The target is acylphosphatase from a Bacteroidota bacterium.

Target sequence: MSNNIEKKHVKIIVSGKVQGVGFRYQTYQEAIKLGIFGYVKNQLDRTVLIEVEGDAYKVDIFIEWCKHGTSFSRVDNIKIVDLPIENLDKFVIR

Starting antibody Fv, with heavy (H:) and light (L:) chains each numbered sequentially: VH: EVQLVESGGGLVQPGGSLRLSCAASEITFSSYEFRWVRQAPGKGLEWVSDIDDKGKTYYADSVKGRFSISRDNSKNTMYLQMSDLRAEDTAVYYCARVDLVPPLMREVWGQGTTVTVSS VL: DIQMTQSPASLSASVGDRVTISCQASQDVGSDLNWYQHKPGRAPKLLIFDSFMLQTGVPSRFSGSGSGTHFTLTISSLQPEDIATYYCLQTIDDPYTFGGGTKVEIK

Modelled complex:
Amino acid sequence: MSNNIEKKHVKIIVSGKVQGVGFRYQTYQEAIKLGIFGYVKNQLDRTVLIEVEGDAYKVDIFIEWCKHGTSFSRVDNIKIVDLPIENLDKFVIR
Amino acid sequence: EVQLVESGGGLVQPGGSLRLSCAASEITFSSYEFRWVRQAPGKGLEWVSDIDDKGKTYYADSVKGRFSISRDNSKNTMYLQMSDLRAEDTAVYYCARVDLVPPLMREVWGQGTTVTVSS
Amino acid sequence: DIQMTQSPASLSASVGDRVTISCQASQDVGSDLNWYQHKPGRAPKLLIFDSFMLQTGVPSRFSGSGSGTHFTLTISSLQPEDIATYYCLQTIDDPYTFGGGTKVEIK
Repeated sequence: MSNNIEKKHVKIIVSGKVQGVGFRYQTYQEAIKLGIFGYVKNQLDRTVLIEVEGDAYKVDIFIEWCKHGTSFSRVDNIKIVDLPIENLDKFVIR
Repeated sequence: EVQLVESGGGLVQPGGSLRLSCAASEITFSSYEFRWVRQAPGKGLEWVSDIDDKGKTYYADSVKGRFSISRDNSKNTMYLQMSDLRAEDTAVYYCARVDLVPPLMREVWGQGTTVTVSS
Repeated sequence: DIQMTQSPASLSASVGDRVTISCQASQDVGSDLNWYQHKPGRAPKLLIFDSFMLQTGVPSRFSGSGSGTHFTLTISSLQPEDIATYYCLQTIDDPYTFGGGTKVEIK
């Protein structure tokens, strides 16, 4: 059994029809389901900013979820930037 | 249940300084964004300052250069250092955790501390 | 800076009335518009975030709508405990700015 848990911490910028459609709440729900941490926030340029940290495979699952969008949103593009590990422990809507 | 308690308010002369504190009853202070909001007598709410979980600070134009927000995560406390105080800074000052945090998904606010700037 | 203009500045209504408060932004704020209820001697209370989402525990008679520059808070059936001043707040761009408030009273 491995005691080394590879972690991943990323910033994700989501473009499309993603504000005012409940996307931040749905992002929170998906993060809680996966057990990953960070926040989701709207940006002035109409994108959604997501910061997530957790087990690398869970973060990768979350990234794939972001690409699909939700029934009330349309995701046109995502941009991902790696971040240093900070040991986050909650996921919040900001 | 998380509670926030402001302290450090009082009477101060114009040009003086005062430091407000906002202490949280719970741990994990480091993960959240915090806010100061004030209300002058007879006036509406005014946003004063935020500090995010990375320590980035934001200020209203009316206080920029005179007020400094900071946090000490080891003490679960946020501070507002106020300098060059003016009569228009007289207000009740509220601190808040403004992230919507599970399971309740709601903000947490303190009950306020009063600053009076008068000769 | 983004200016937030609320109207009316005050209103009086009867218990059971539908009350609508509006908030106009000087620039497009998307959906980053929150509504607060503030009663004298108490801390402000978030009612609505993201222009339309009710915070947990807020009665369903409260609703929010709008996007961009024009937003409304509606109380579908005014109750005595709703006597308060209501504020909108934009949080899309610093400095964050409140509206001037709408004082709601019972006739």

All structures and binding effects here are predictions from modelled interfaces, not measurements.

The first variant combines H:Asp99Gln and L:Asp32Tyr. H:Asp99 rests against target Val92 and forms a salt bridge with Arg94 (unprefixed residues are always the target's), while L:Asp32 pairs with Arg24 and hydrogen-bonds to Asn42. Computed binding goes down sharply, and no reliable pose emerges. Removing carboxylates from beside two arginines is a likely cause, though neither substitution can be blamed individually.

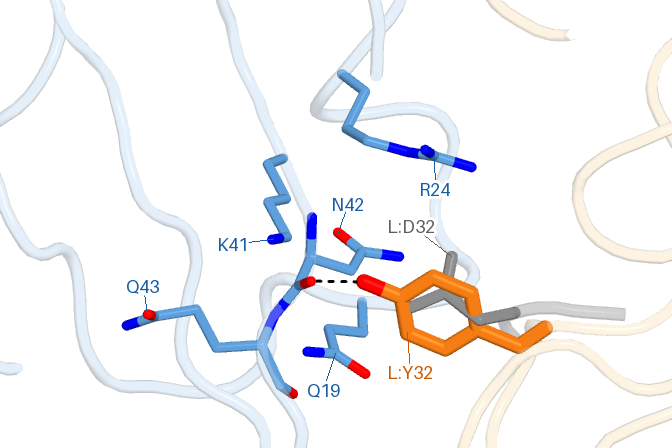
L:Asp32Tyr near Arg24 and Asn42, with the old side chain gray, the new one orange and target residues blue. Each close-up shows one of several predicted models, with close polar atoms joined by dashes; the description keeps to bonds found in a majority of the models.

Again from the starting design, H:Lys54Gln replaces a CDR-H2 lysine that forms salt bridges with Glu51 and Glu86. The variant is predicted to bind much more weakly and cannot be placed on the target with confidence. Glutamine is polar but neutral, which suggests that this acidic patch needs a positive partner.

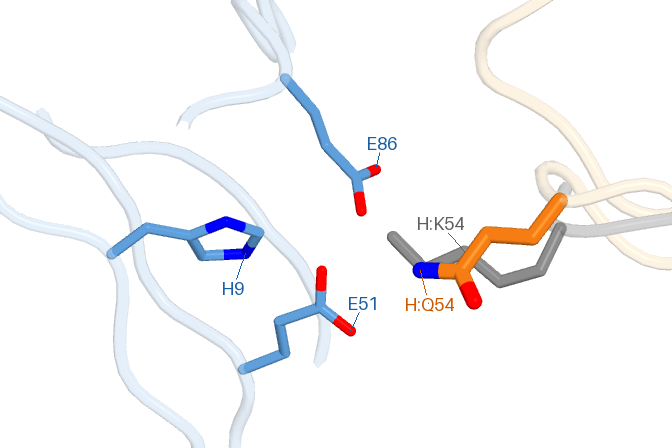
H:Lys54Gln laid onto the earlier pose, with His9, Glu51 and Glu86.

H:Lys54Arg exchanges the same lysine, the partner of Glu51 and Glu86, for another basic residue. The predicted effect is positive, and this becomes the best design so far. In a shifted pose, the arginine keeps the Glu51 bridge and lies against Leu88 and the like-charged Arg94. H:Asp53 gains a salt bridge to Lys90, while H:Glu33 loses its bridge to Arg94. Arginine probably helps by preserving the charge while offering more packing surface.

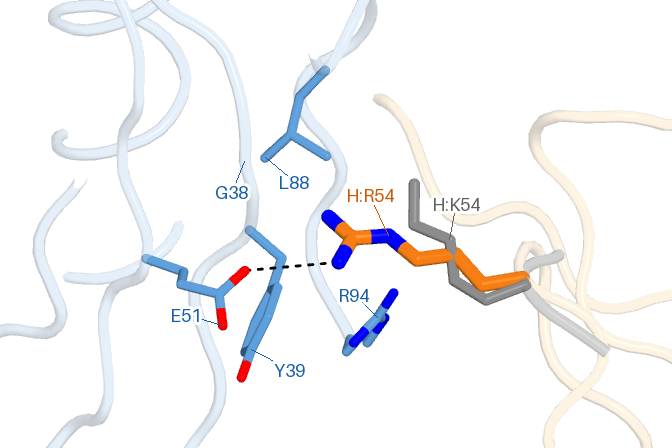
H:Lys54Arg in the new pose, with Tyr39, Glu51, Leu88 and Arg94.

The next variant adds H:Asp52Glu and L:Asp28Asn. H:Asp52 only grazes Arg94, whereas L:Asp28 forms a salt bridge with Arg46. Computed binding goes up, and both substitutions are carried forward. H:Glu52 now packs against Arg94 and forms a salt bridge with it, plausibly because its extra methylene supplies the reach. L:Asn28 holds Arg46 through backbone and side-chain hydrogen bonds instead of charge pairing. Either change, or both, could account for the gain.

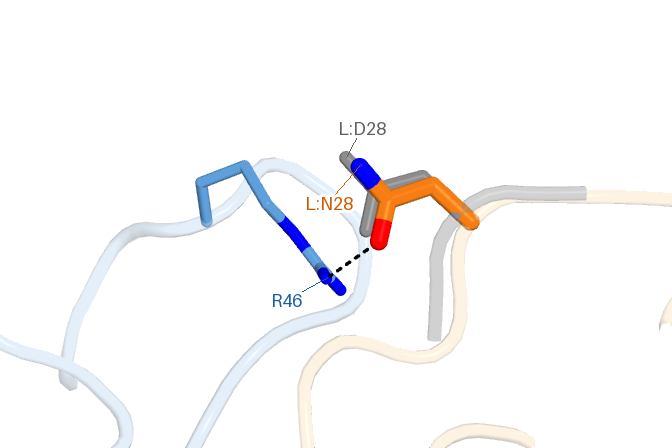
L:Asp28Asn beside Arg46.

In CDR-H3, H:Leu100Val is paired with H:Pro102Trp. The leucine touches Val92 and shares a backbone hydrogen bond with Ile93, and the proline nestles against Tyr25, Tyr28 and Ile93. The pair is predicted to be very damaging and is dropped. Valine keeps the backbone bond but loses Val92, while tryptophan contacts only Tyr28, through packing and a backbone hydrogen bond. A poorer fit to this nonpolar surface seems to outweigh new contacts elsewhere.

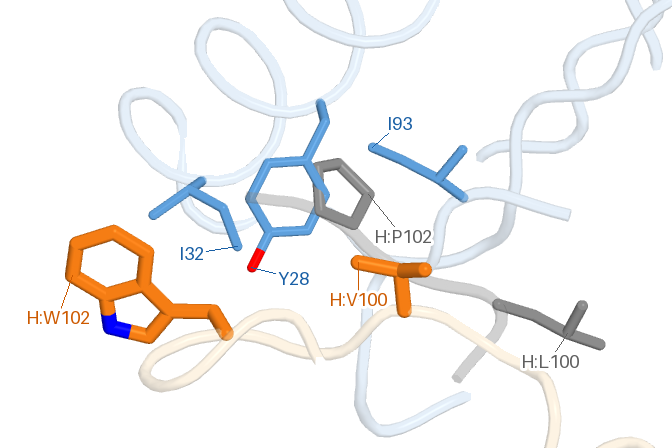
H:Leu100Val and H:Pro102Trp, with Tyr28, Ile32 and Ile93.

H:Pro102Trp is then made alone on the best design so far, replacing the proline that meets Tyr25, Tyr28 and Ile93. It is computed to be strongly unfavorable. The tryptophan reaches Tyr25 and Ile93 but gives up Tyr28. Proline's compact ring may fit among these residues, and restrain the loop, in a way a bulky indole cannot.

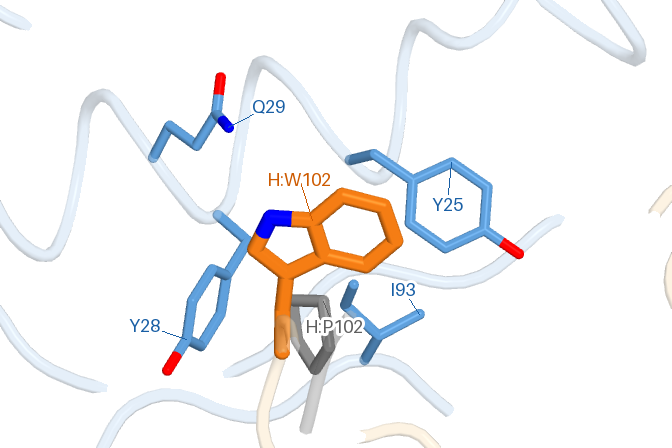
H:Pro102Trp among Tyr25, Tyr28, Gln29 and Ile93.

H:Leu100Val alone shortens the residue that lies on Val92 and bonds to the Ile93 backbone. This variant is predicted to bind more weakly, so leucine stays. Both interactions survive with valine, and the contacts therefore do not explain the loss.

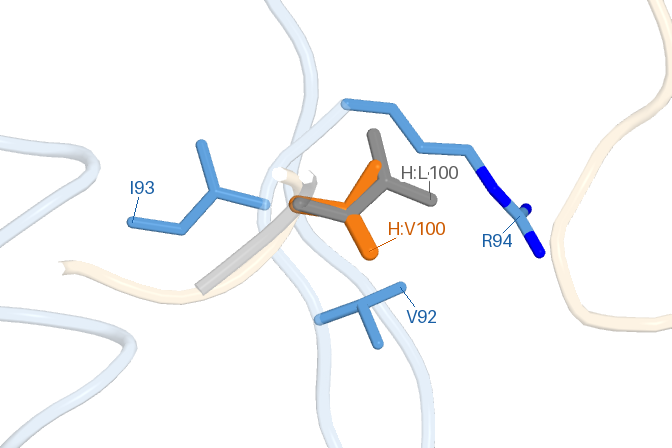
H:Leu100Val alongside Val92, Ile93 and Arg94.

L:Met53Val and L:Asp94Pro alter residues in CDR-L2 and CDR-L3 that have no consistent contact with the target in the best design so far. Together they are predicted to be advantageous, and both are kept. Neither new residue makes steady contact either, although H:Arg54 gains a salt bridge with Glu86 and is no longer close to the like-charged Lys90. An indirect effect on loop shape is possible, but local contacts offer no explanation.

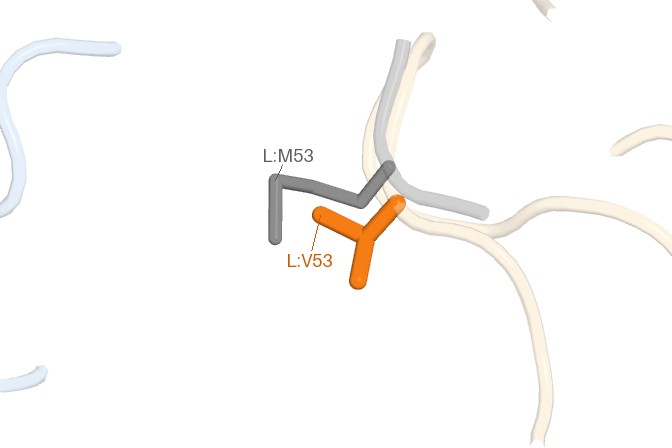
L:Met53Val, with no target residue close enough to be drawn.

On this updated background, H:Leu100Val is tried again, with the leucine still touching Val92 and bonded to Ile93. Computed binding falls steeply. The backbone bond persists, but valine loses Val92 and the pose shifts. H:Glu52 parts from Arg94, which pairs with H:Glu33 instead. Since valine does worse on both backgrounds, its shorter, beta-branched shape probably suits this position less well than leucine's.

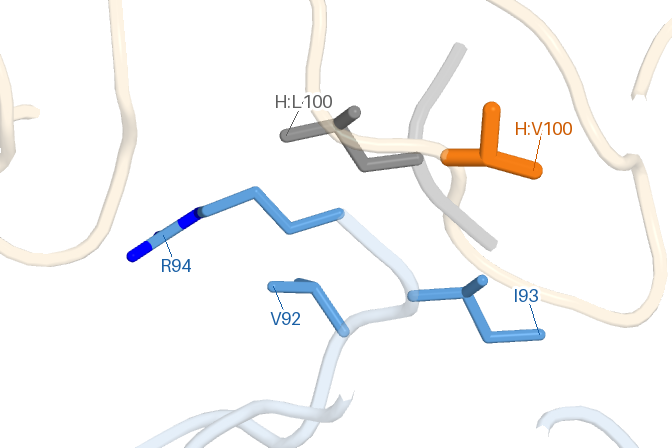
H:Leu100Val facing the target stretch from Val92 to Arg94.

H:Pro102Trp is also repeated on the best design so far, where proline still contacts Tyr25, Tyr28 and Ile93. The predicted effect is strongly negative. This time tryptophan touches only Tyr28, and nearby H:Leu100 loses Val92. The indole settles differently from model to model without reproducing proline's contacts, which points to a mismatch in shape.

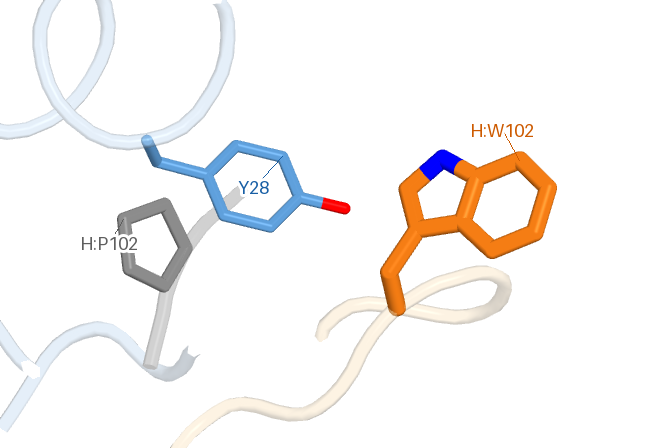
H:Pro102Trp in the new pose, next to Tyr28.

Another variant joins H:Val101Ile to H:Pro102Trp, changing the valine on Val92 along with the proline on Tyr25, Tyr28 and Ile93. It is predicted to bind far more weakly than the best design so far. Isoleucine meets Tyr28 instead of Val92, and tryptophan retains only Tyr25. H:Leu100 loses both its Val92 contact and its backbone bond to Ile93, suggesting that the enlarged loop no longer seats properly.

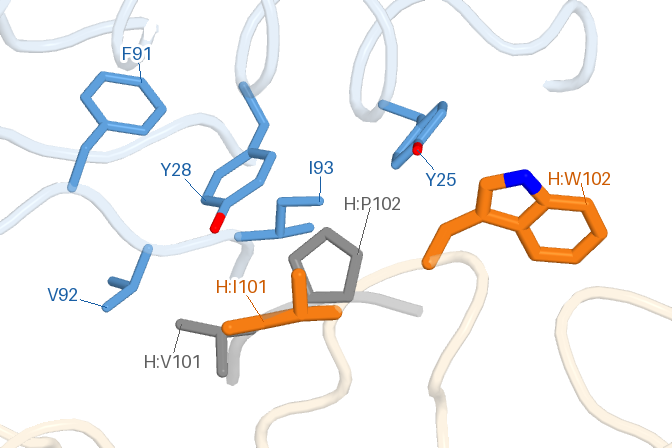
H:Val101Ile and H:Pro102Trp, with Tyr25, Tyr28, Val92 and Ile93.

H:Ser31Arg and L:Ser31Thr change serines at the rim of the interface. H:Ser31 brushes Lys90 and Val92, and L:Ser31 just reaches Gly20. The combination is computed to be highly unfavorable and is discarded. Arginine packs against Lys90 and makes a backbone hydrogen bond to it, while threonine remains in marginal contact with Gly20. Repulsion between the arginine and Lys90 may contribute, but the effects of the two substitutions are not separated.

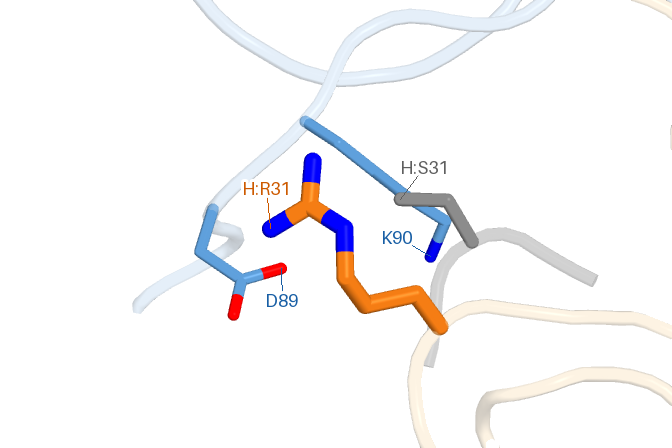
H:Ser31Arg near Asp89 and Lys90.

H:Val101Ile by itself adds one carbon to a side chain resting on Val92. It is predicted to be tolerated, with no clear gain, so valine is retained. Isoleucine keeps the Val92 contact. Elsewhere, H:Leu100 meets Arg94 and H:Leu104 meets Ile93, while L:Asp32 loses its salt bridge with Arg24, and these changes may offset one another. Tryptophan is thus the likely source of the damage when the two are combined.

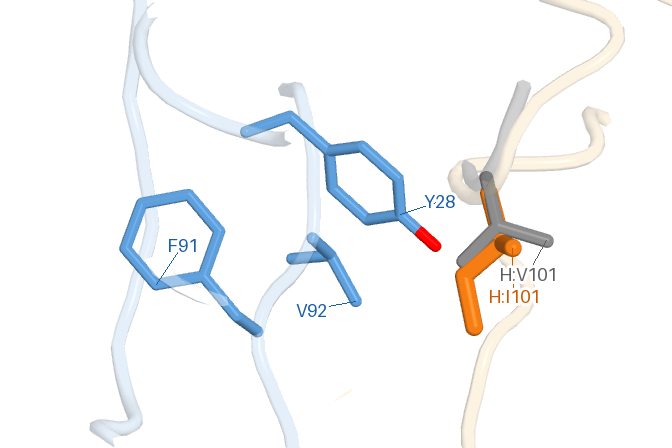
H:Val101Ile with Tyr28, Phe91 and Val92.

H:Pro102Leu and L:Ile92Met alter separate patches: the proline's on Tyr25, Tyr28 and Ile93, and the isoleucine's along Asn42, Gln43 and Leu44. Computed binding drops a long way, and neither is kept. Without a dependable pose, new contacts cannot be assigned. The result is consistent with a preference for H:Pro102, but the more flexible methionine could also be responsible.

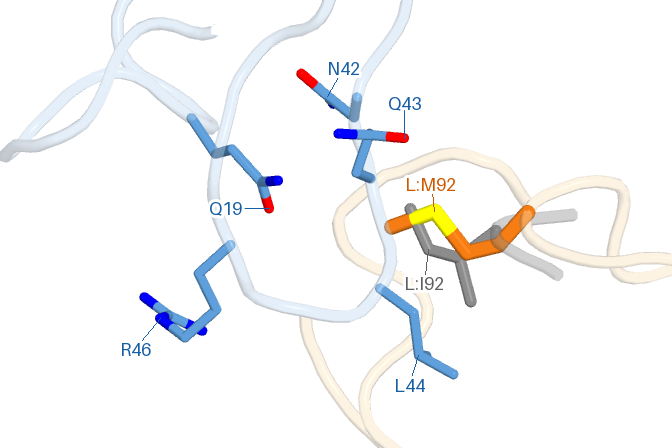
L:Ile92Met beside Asn42, Gln43 and Leu44.

L:Gln27Met replaces a CDR-L1 glutamine that has only glancing contact with Leu44. Predicted binding is essentially unchanged, and glutamine stays. Methionine does pack against Leu44, but this extra nonpolar contact at the periphery apparently adds little.

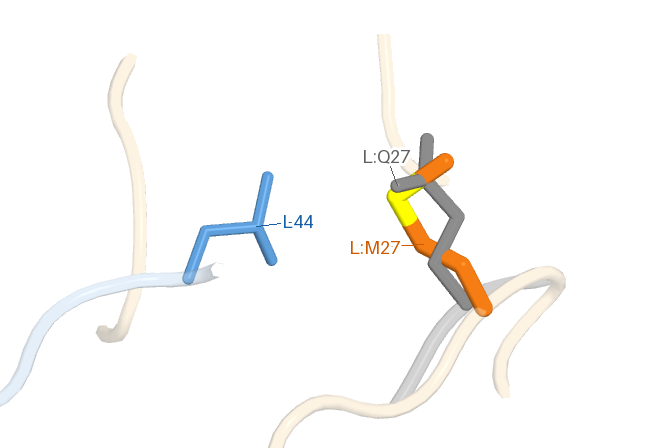
L:Gln27Met next to Leu44.

The best design overall carries H:Asp52Glu, H:Lys54Arg, L:Asp28Asn, L:Met53Val and L:Asp94Pro. Its interface is modelled with confidence, and it is predicted to bind far more tightly than the starting design.

Final sequence: VH: EVQLVESGGGLVQPGGSLRLSCAASEITFSSYEFRWVRQAPGKGLEWVSDIEDRGKTYYADSVKGRFSISRDNSKNTMYLQMSDLRAEDTAVYYCARVDLVPPLMREVWGQGTTVTVSS VL: DIQMTQSPASLSASVGDRVTISCQASQNVGSDLNWYQHKPGRAPKLLIFDSFVLQTGVPSRFSGSGSGTHFTLTISSLQPEDIATYYCLQTIDPPYTFGGGTKVEIK

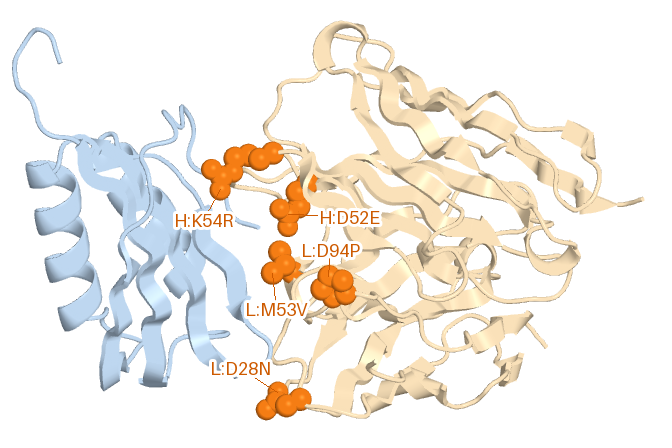
The final complex, with the target pale blue, the binder pale orange and side chains that differ from the start as orange spheres.

The predictions favor a binder that matches this target's charges around a closely fitted nonpolar patch. In CDR-H2, that means acidic H:Glu52 and H:Asp53 facing Arg94, with H:Asp53 also reaching Lys90, and a positive side chain at H:54, preferably arginine, for Glu51 and Glu86. In CDR-H3, they favor H:Leu100 on Val92 with its backbone bonded to Ile93, valine or isoleucine at H:101, and compact H:Pro102 against Tyr25, Tyr28 and Ile93. The favored light chain offers L:Asp32 and L:Asp50 to Arg24, hydrogen bonds from L:Asn28 to Arg46, and packing from L:Ile92 and L:Asp93 around Leu44.

The predictions argue against neutral glutamine at H:54, valine at H:100 and tryptophan at H:102. Tested only in pairs, and so less certain as hazards, are removing the charge of H:Asp99 or L:Asp32, placing arginine at H:31 and replacing L:Ile92 with methionine.